Designing a helical minibinder against the Melvirus terminase small subunit

This site poses a problem of mixed chemistry: aromatic and aliphatic side chains lie between a lysine-bearing helix and a loop carrying a glutamate. A binder has to cover the greasy surface while accommodating the charges around it. The target is the small terminase subunit from Melvirus, possibly just one domain of it, and the binder has 64 residues. All structures and binding effects here are computed estimates, untested by experiment.

Target sequence: MQHINYEEWDCKQQRVTLKVGKGLDATQALFYEFPSPHKETATYTLKNQDVEYKGTQRISAYLVYMHSVDEYDAAIKLVGSMKHWRKLCSLSWFMEGVPEYSFEGLEQWREDMRLRDESLAKRQLMEAAHGGNVNAQKLLFGTPTKKVKEEKPVKKDTSAIDSIVQSISRARN

Starting binder: MSERERERERERERRERLGLGMAIDLTLIFLEDVQEDHGGELDEETKRYIEEEMEFLREIKARL

The predicted pose of the binder on its target:
Amino acid sequence: MQHINYEEWDCKQQRVTLKVGKGLDATQALFYEFPSPHKETATYTLKNQDVEYKGTQRISAYLVYMHSVDEYDAAIKLVGSMKHWRKLCSLSWFMEGVPEYSFEGLEQWREDMRLRDESLAKRQLMEAAHGGNVNAQKLLFGTPTKKVKEEKPVKKDTSAIDSIVQSISRARN
Amino acid sequence: MSERERERERERERRERLGLGMAIDLTLIFLEDVQEDHGGELDEETKRYIEEEMEFLREIKARL
């Protein structure tokens, strides 16, 4: 059973590099969707899920992106440098997407990552509130009633979470 | 030939033209990186070949 580890993807181990030298073989498709004599060597697909092509997997750059801490992490994993990544970002089709190739574009990938981060943060806040953190309860639900707080003494805790919640509440006001 | 078949053929041609332009863009970025990162390691013949190839690719893309 073969499993792709998008979190630990490393383009150098996956031989994404192109040859350089006398008689340069400079043209290598990164994405298998493009017309190229080297299409069989393309590592990635523009689609949001991996694709099998002629017996080998083409790895979804989107899945690597979405299993990355941030765009810097994704850029290093996918193409090896922020320098190369920034050049890709200068391409309007890379940013805006290409419906003809079922590619939504990096602008949409950025929105998806933002939504992922918000969802994870909200889940962590909800878990803290359900565990009895009163500041988290206030941020999510408003001031708790006696039923919500339970009548047991609430441990007064100056934890980092309480400090962060207070900072968020102040910034909103 | 049906209207659906004609429309699919036009879509295929447009898709192929878009794909070629995108492949040229990626190739030009790669060649620029090679010149910037490894230019001092290339012999003069290879440098000239890269420059000529890049000019040719830009001309092809402009005609798409």

The binder's first helix makes most of the contacts. Each step makes one swap in the parent sequence, meaning the best design so far, and is judged against it.

Step 1 is D25N. The binder's D25 rests against target L91 and hydrogen bonds to target W93. The swap is predicted to be strongly deleterious, and the model cannot place the variant reliably. Asparagine is nearly the same shape, so the charged carboxylate, a stronger hydrogen bond acceptor, probably matters.

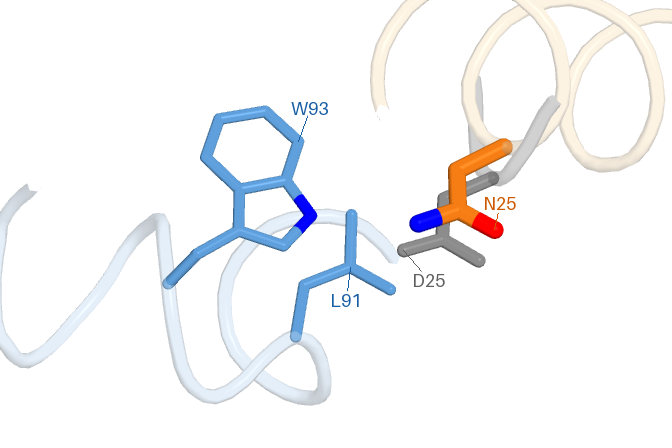
D25N laid onto the parent's pose near target L91 and W93, with the old side chain gray, the new one orange and target residues blue. These views use one predicted model apiece and draw its polar contacts as dashes; only those that persist from model to model count as bonds in the text.

Step 2, T46I, changes a second-helix threonine that only grazes target K22. The predicted effect is neutral. Isoleucine finds no lasting contact, and binder F30 loses touch with target A26. The extra hydrocarbon apparently has little to cover, and the parent stays.

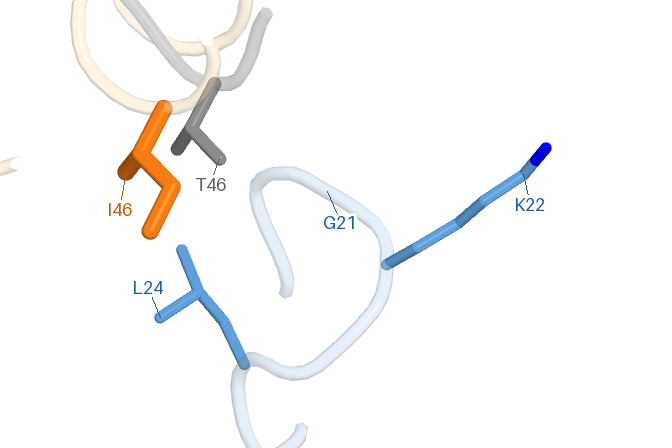
T46I with target G21, K22 and L24.

In step 3, M22W replaces a methionine nestled among target F34, W93, V98 and Y101. This is predicted to be deleterious, and no dependable binding pose emerges. A flexible methionine can follow the contours of that cluster, whereas a rigid indole is probably too bulky.

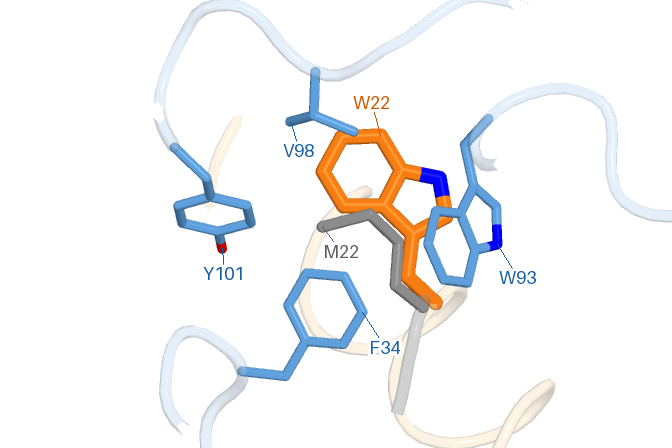
M22W with target F34, W93, V98 and Y101.

Step 4 makes E36R, at a glutamate that forms salt bridges with target K83 and K87. The prediction is deleterious, with the binder's placement left uncertain. Reversing the charge likely turns attraction to the lysines into repulsion.

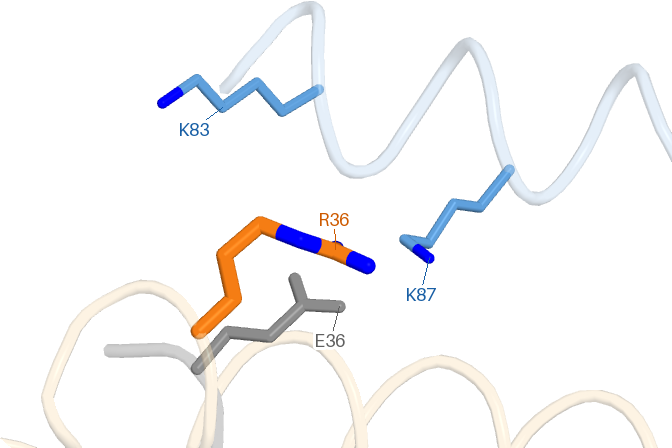
E36R with target K83 and K87.

Step 5 is T27D, where the binder's threonine just brushes the target's own T27. The swap is predicted to be beneficial and joins the parent sequence. Aspartate packs against that target threonine. The closer fit may help, though with no new hydrogen bond or salt bridge the explanation is incomplete.

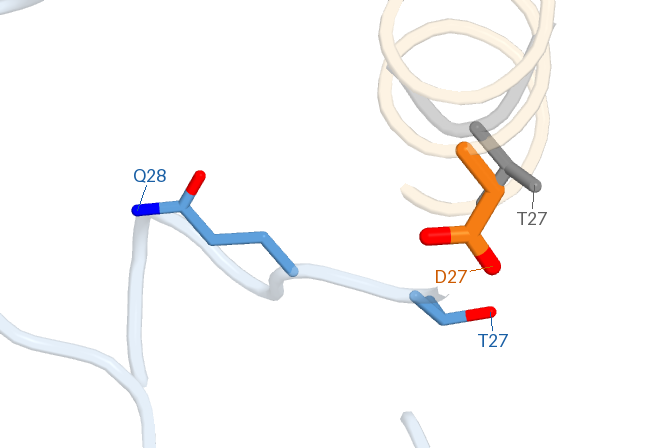
Binder T27D with target T27 and Q28.

Step 6 tries R15W. The arginine lies against target E100 and Y101 and hydrogen bonds to the E100 backbone, while its own backbone bonds to Y101. A strongly deleterious effect is predicted. Tryptophan keeps the backbone bond to Y101 and still touches E100, but loses the other bond and the packing on Y101. This acidic loop seems to prefer a slender, positive side chain.

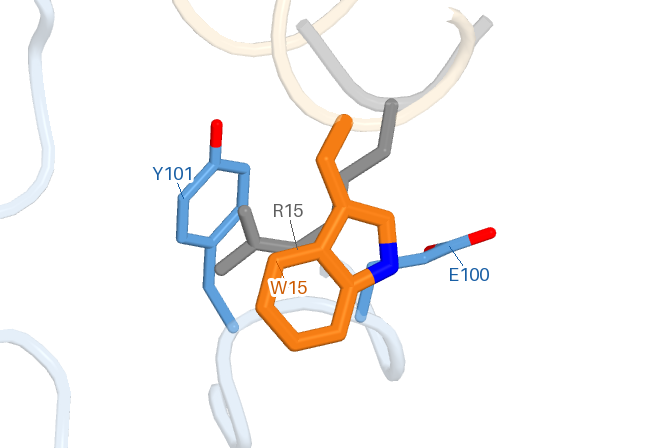
R15W with target E100 and Y101.

In step 7, I29Q alters an isoleucine seated against target H84, K87, L88 and L91. This is predicted to be highly deleterious. Glutamine gains a hydrogen bond to the K87 backbone and still touches K87 and L91, but gives up H84 and L88. The new bond probably cannot repay the lost nonpolar packing.

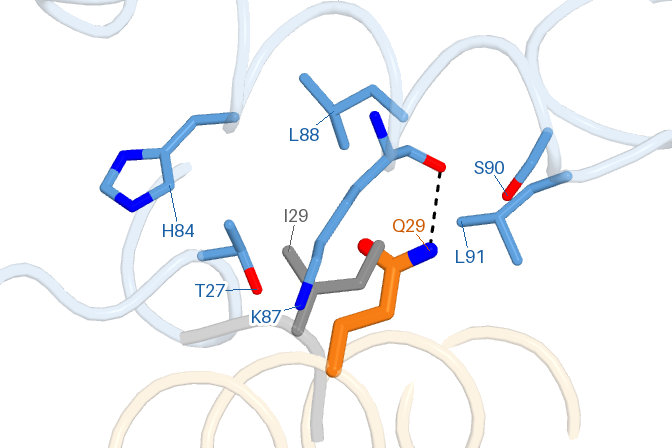
I29Q with target T27, H84, K87, L88, S90 and L91.

Step 8, D25T, returns to the aspartate beside target L91 and W93. The swap is predicted to be strongly deleterious, leaving no trustworthy pose. Threonine can hydrogen bond, but its short, neutral side chain is presumably a poor substitute for the carboxylate.

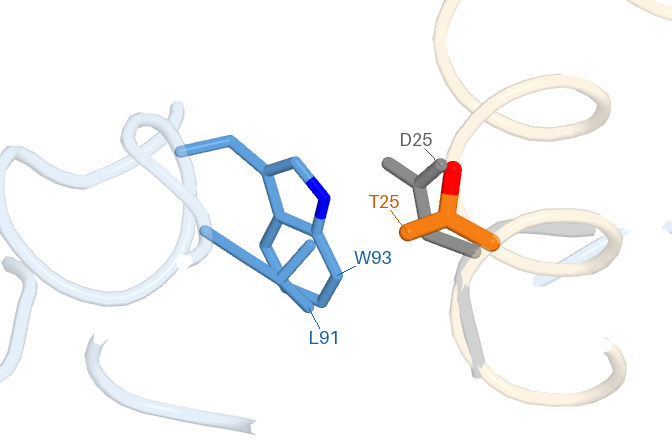
D25T laid onto the parent's pose, with target L91 and W93.

Step 9 is L18A, trimming a binder leucine that leans on target E100. It is predicted to be deleterious. Alanine makes no consistent contact, and although binder D33 picks up target H84, binder R15 loses its hydrogen bonds to the loop and its packing on Y101. The leucine may therefore help hold its neighbor in place.

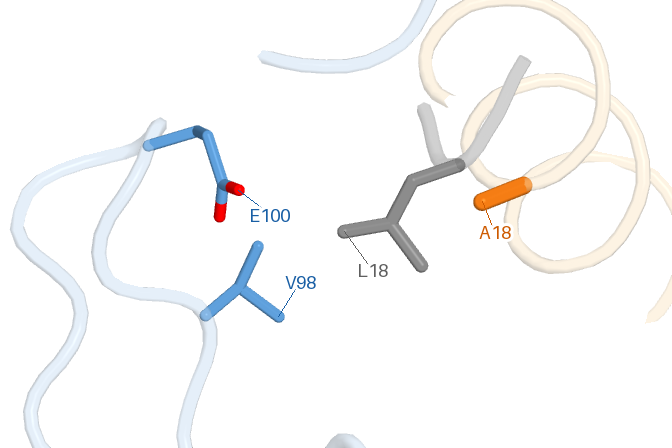
Binder L18A with target V98 and E100.

Step 10 makes I29D, at the isoleucine covering target H84, K87, L88 and L91. The predicted effect is severely deleterious, and the complex cannot be modeled with confidence. Despite the nearby lysine, putting a charge against the leucines is likely costly. As with glutamine, a polar group appears to be a poor match.

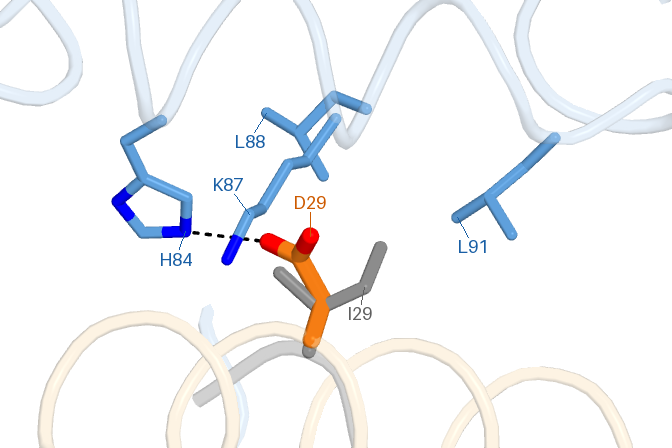
I29D with target H84, K87, L88 and L91.

In step 11, R15K changes the arginine that packs and hydrogen bonds along target E100 and Y101. This is predicted to be beneficial, so K15 is carried forward. Lysine keeps the packing on both residues and the backbone bond to Y101, though the bond to the E100 backbone is absent in this model. A slimmer cation may fit more easily, but the contacts alone do not explain the gain.

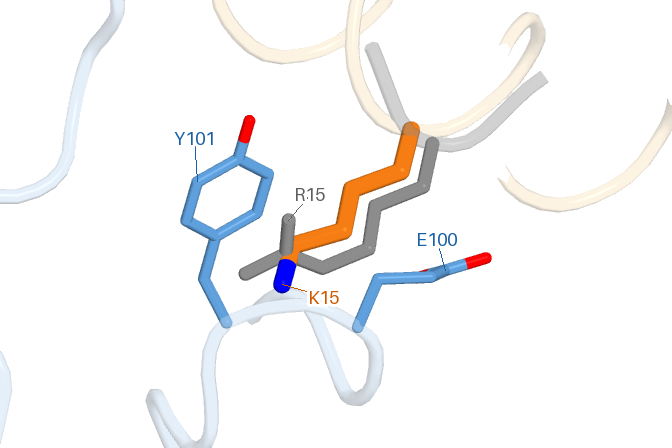
R15K with target E100 and Y101.

Step 12, E32P, replaces a glutamate salt-bridged to target K87. The swap is predicted to be neutral and is not kept. Proline makes no stable contact, and binder E36 also loses its bridge to K87. Binder I29 trades packing on target H84 for a backbone hydrogen bond to K87, while binder F30 shifts from target A26 to H84 and L88. Since proline tends to bend helices, this may be a rearrangement whose gains and losses cancel.

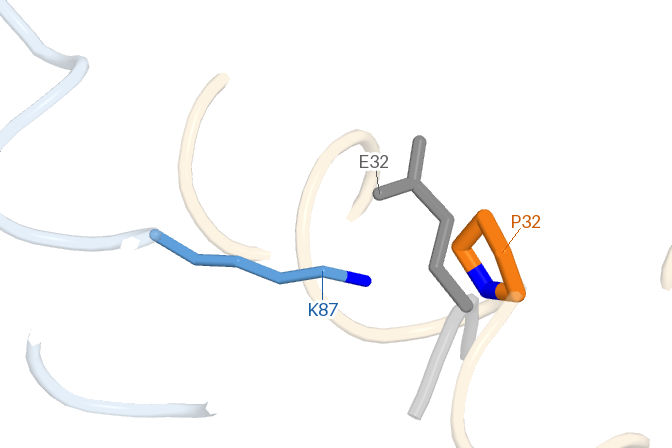
E32P with target K87.

Step 13 is E36K, at the glutamate paired with target K83 and K87. The prediction is strongly deleterious. The salt bridges vanish, the new lysine sits close to K87, and binder F30 loses target A26. Together with the arginine result, this points to charge repulsion.

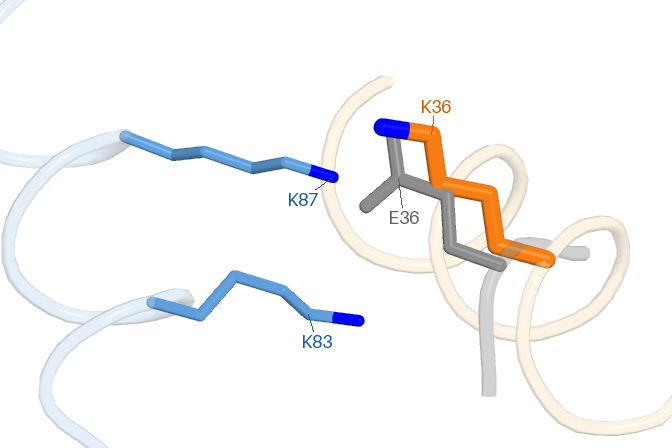
E36K with target K83 and K87.

Step 14 tries D25V, on the aspartate that touches target L91 and bonds to W93. This is predicted to be highly deleterious, with no well-defined pose. Valine might suit the leucine, but its side chain cannot accept a hydrogen bond. The missing carboxylate, common to all three replacements, is the likeliest cause.

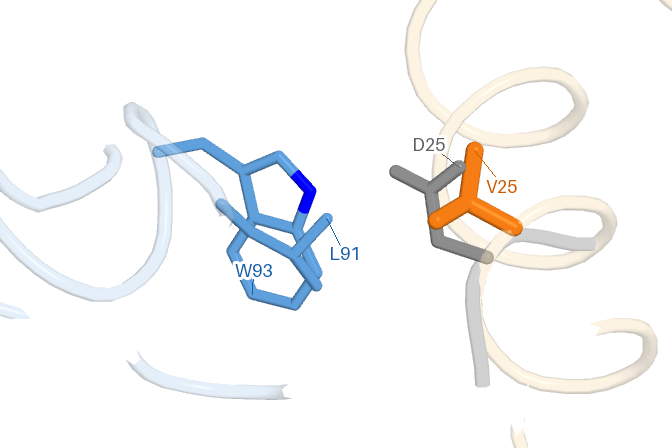
D25V laid onto the parent's pose, with target L91 and W93.

In step 15, D33V replaces an aspartate that packs on and hydrogen bonds to target H84 and forms a salt bridge with K87. The swap is predicted to be beneficial and enters the parent sequence. Valine packs against both H84 and K87, while binder I29 lets go of H84. Covering the histidine ring and the lysine's hydrocarbon stem may be worth more than the polar bonds, especially with binder E32 and E36 available to pair with K87.

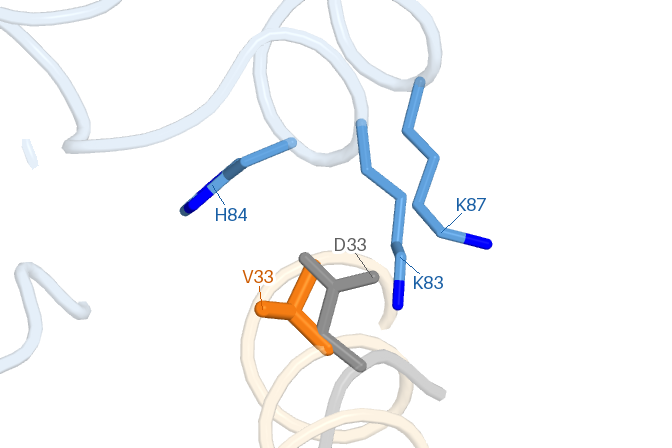
D33V with target K83, H84 and K87.

Step 16, Q35R, involves a binder glutamine with no regular target contact. It is predicted to be neutral, and the parent is unchanged. Arginine makes no lasting contact either, which suggests why a positive charge is tolerated here but not next door at position 36.

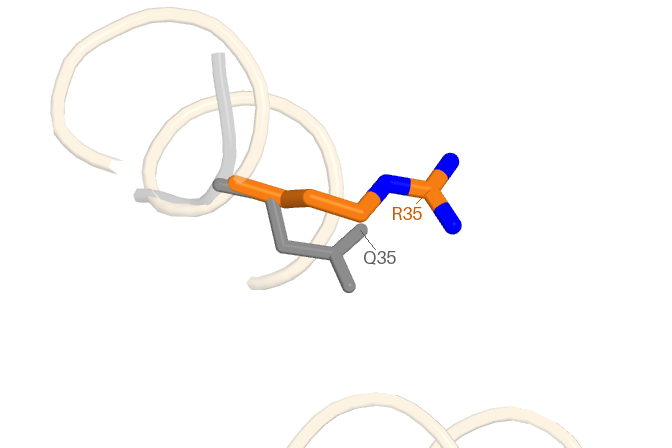
Q35R, with no target residue close enough to be drawn.

Step 17 is L18M, at the binder leucine now touching target V98 and E100. The predicted effect is neutral, so leucine stays. Methionine keeps E100 but not V98. Unlike alanine, it seems large enough to support this end of the interface.

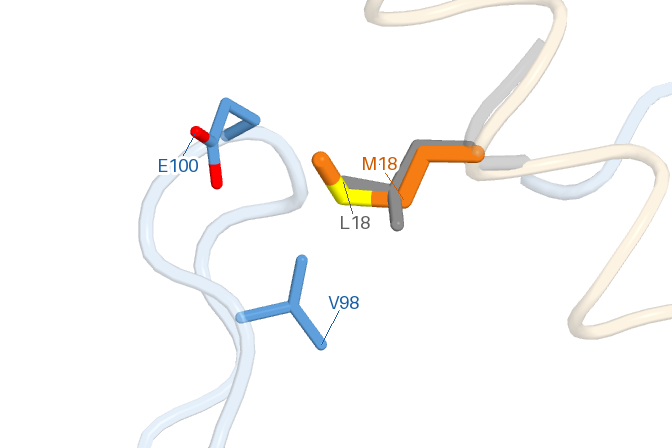
Binder L18M with target V98 and E100.

Step 18 makes L20T, at a binder leucine that skims target P35. This is predicted to be neutral and is not adopted. Threonine's contact with P35 is just as faint, so the position probably contributes little.

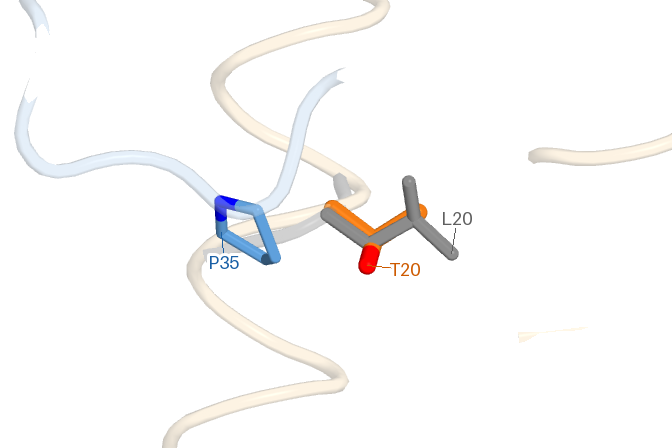
L20T with target P35.

The best design carries T27D, R15K and D33V. It is predicted to be a large improvement on the start, with a confidently modeled interface in which binder K15 does hydrogen bond to the target's E100 backbone.

Final binder: MSERERERERERERKERLGLGMAIDLDLIFLEVVQEDHGGELDEETKRYIEEEMEFLREIKARL

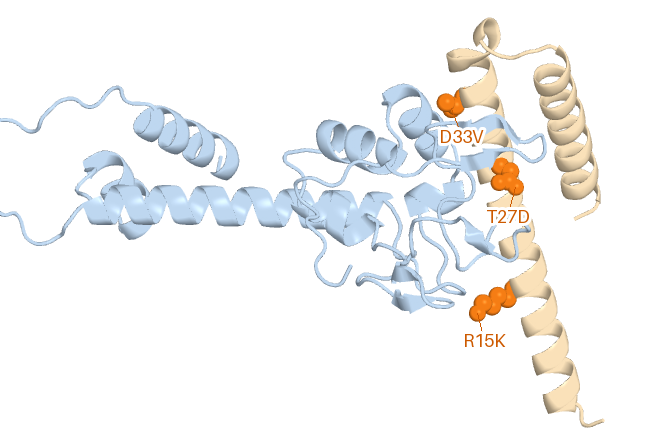
The final complex, with the target pale blue, the binder pale orange and side chains that differ from the start as orange spheres.

The predictions favor a helix with a nonpolar stripe and carefully placed charges. Binder M22, A23 and L26 cover the aromatic patch around target F34, while I29 and V33 lie along the target helix from H84 to L91. Position 22 prefers methionine to tryptophan, position 29 isoleucine to polar residues, and position 33 valine to aspartate. Binder A23, L26 and F30 all make contacts but were never varied.

Among the charges, the models favor aspartate at 25 for target W93, glutamate at 36 for target K83 and K87, and aspartate over threonine at 27. At the target's E100 loop, they favor lysine at binder position 15, backed by leucine or methionine at 18. Binder positions 20, 32, 35 and 46 each tolerate the one swap tried. The changes predicted to be worth avoiding are removing the carboxylate at 25, making 29 polar, making 36 positive, shrinking 18 to alanine and putting tryptophan at 15 or 22.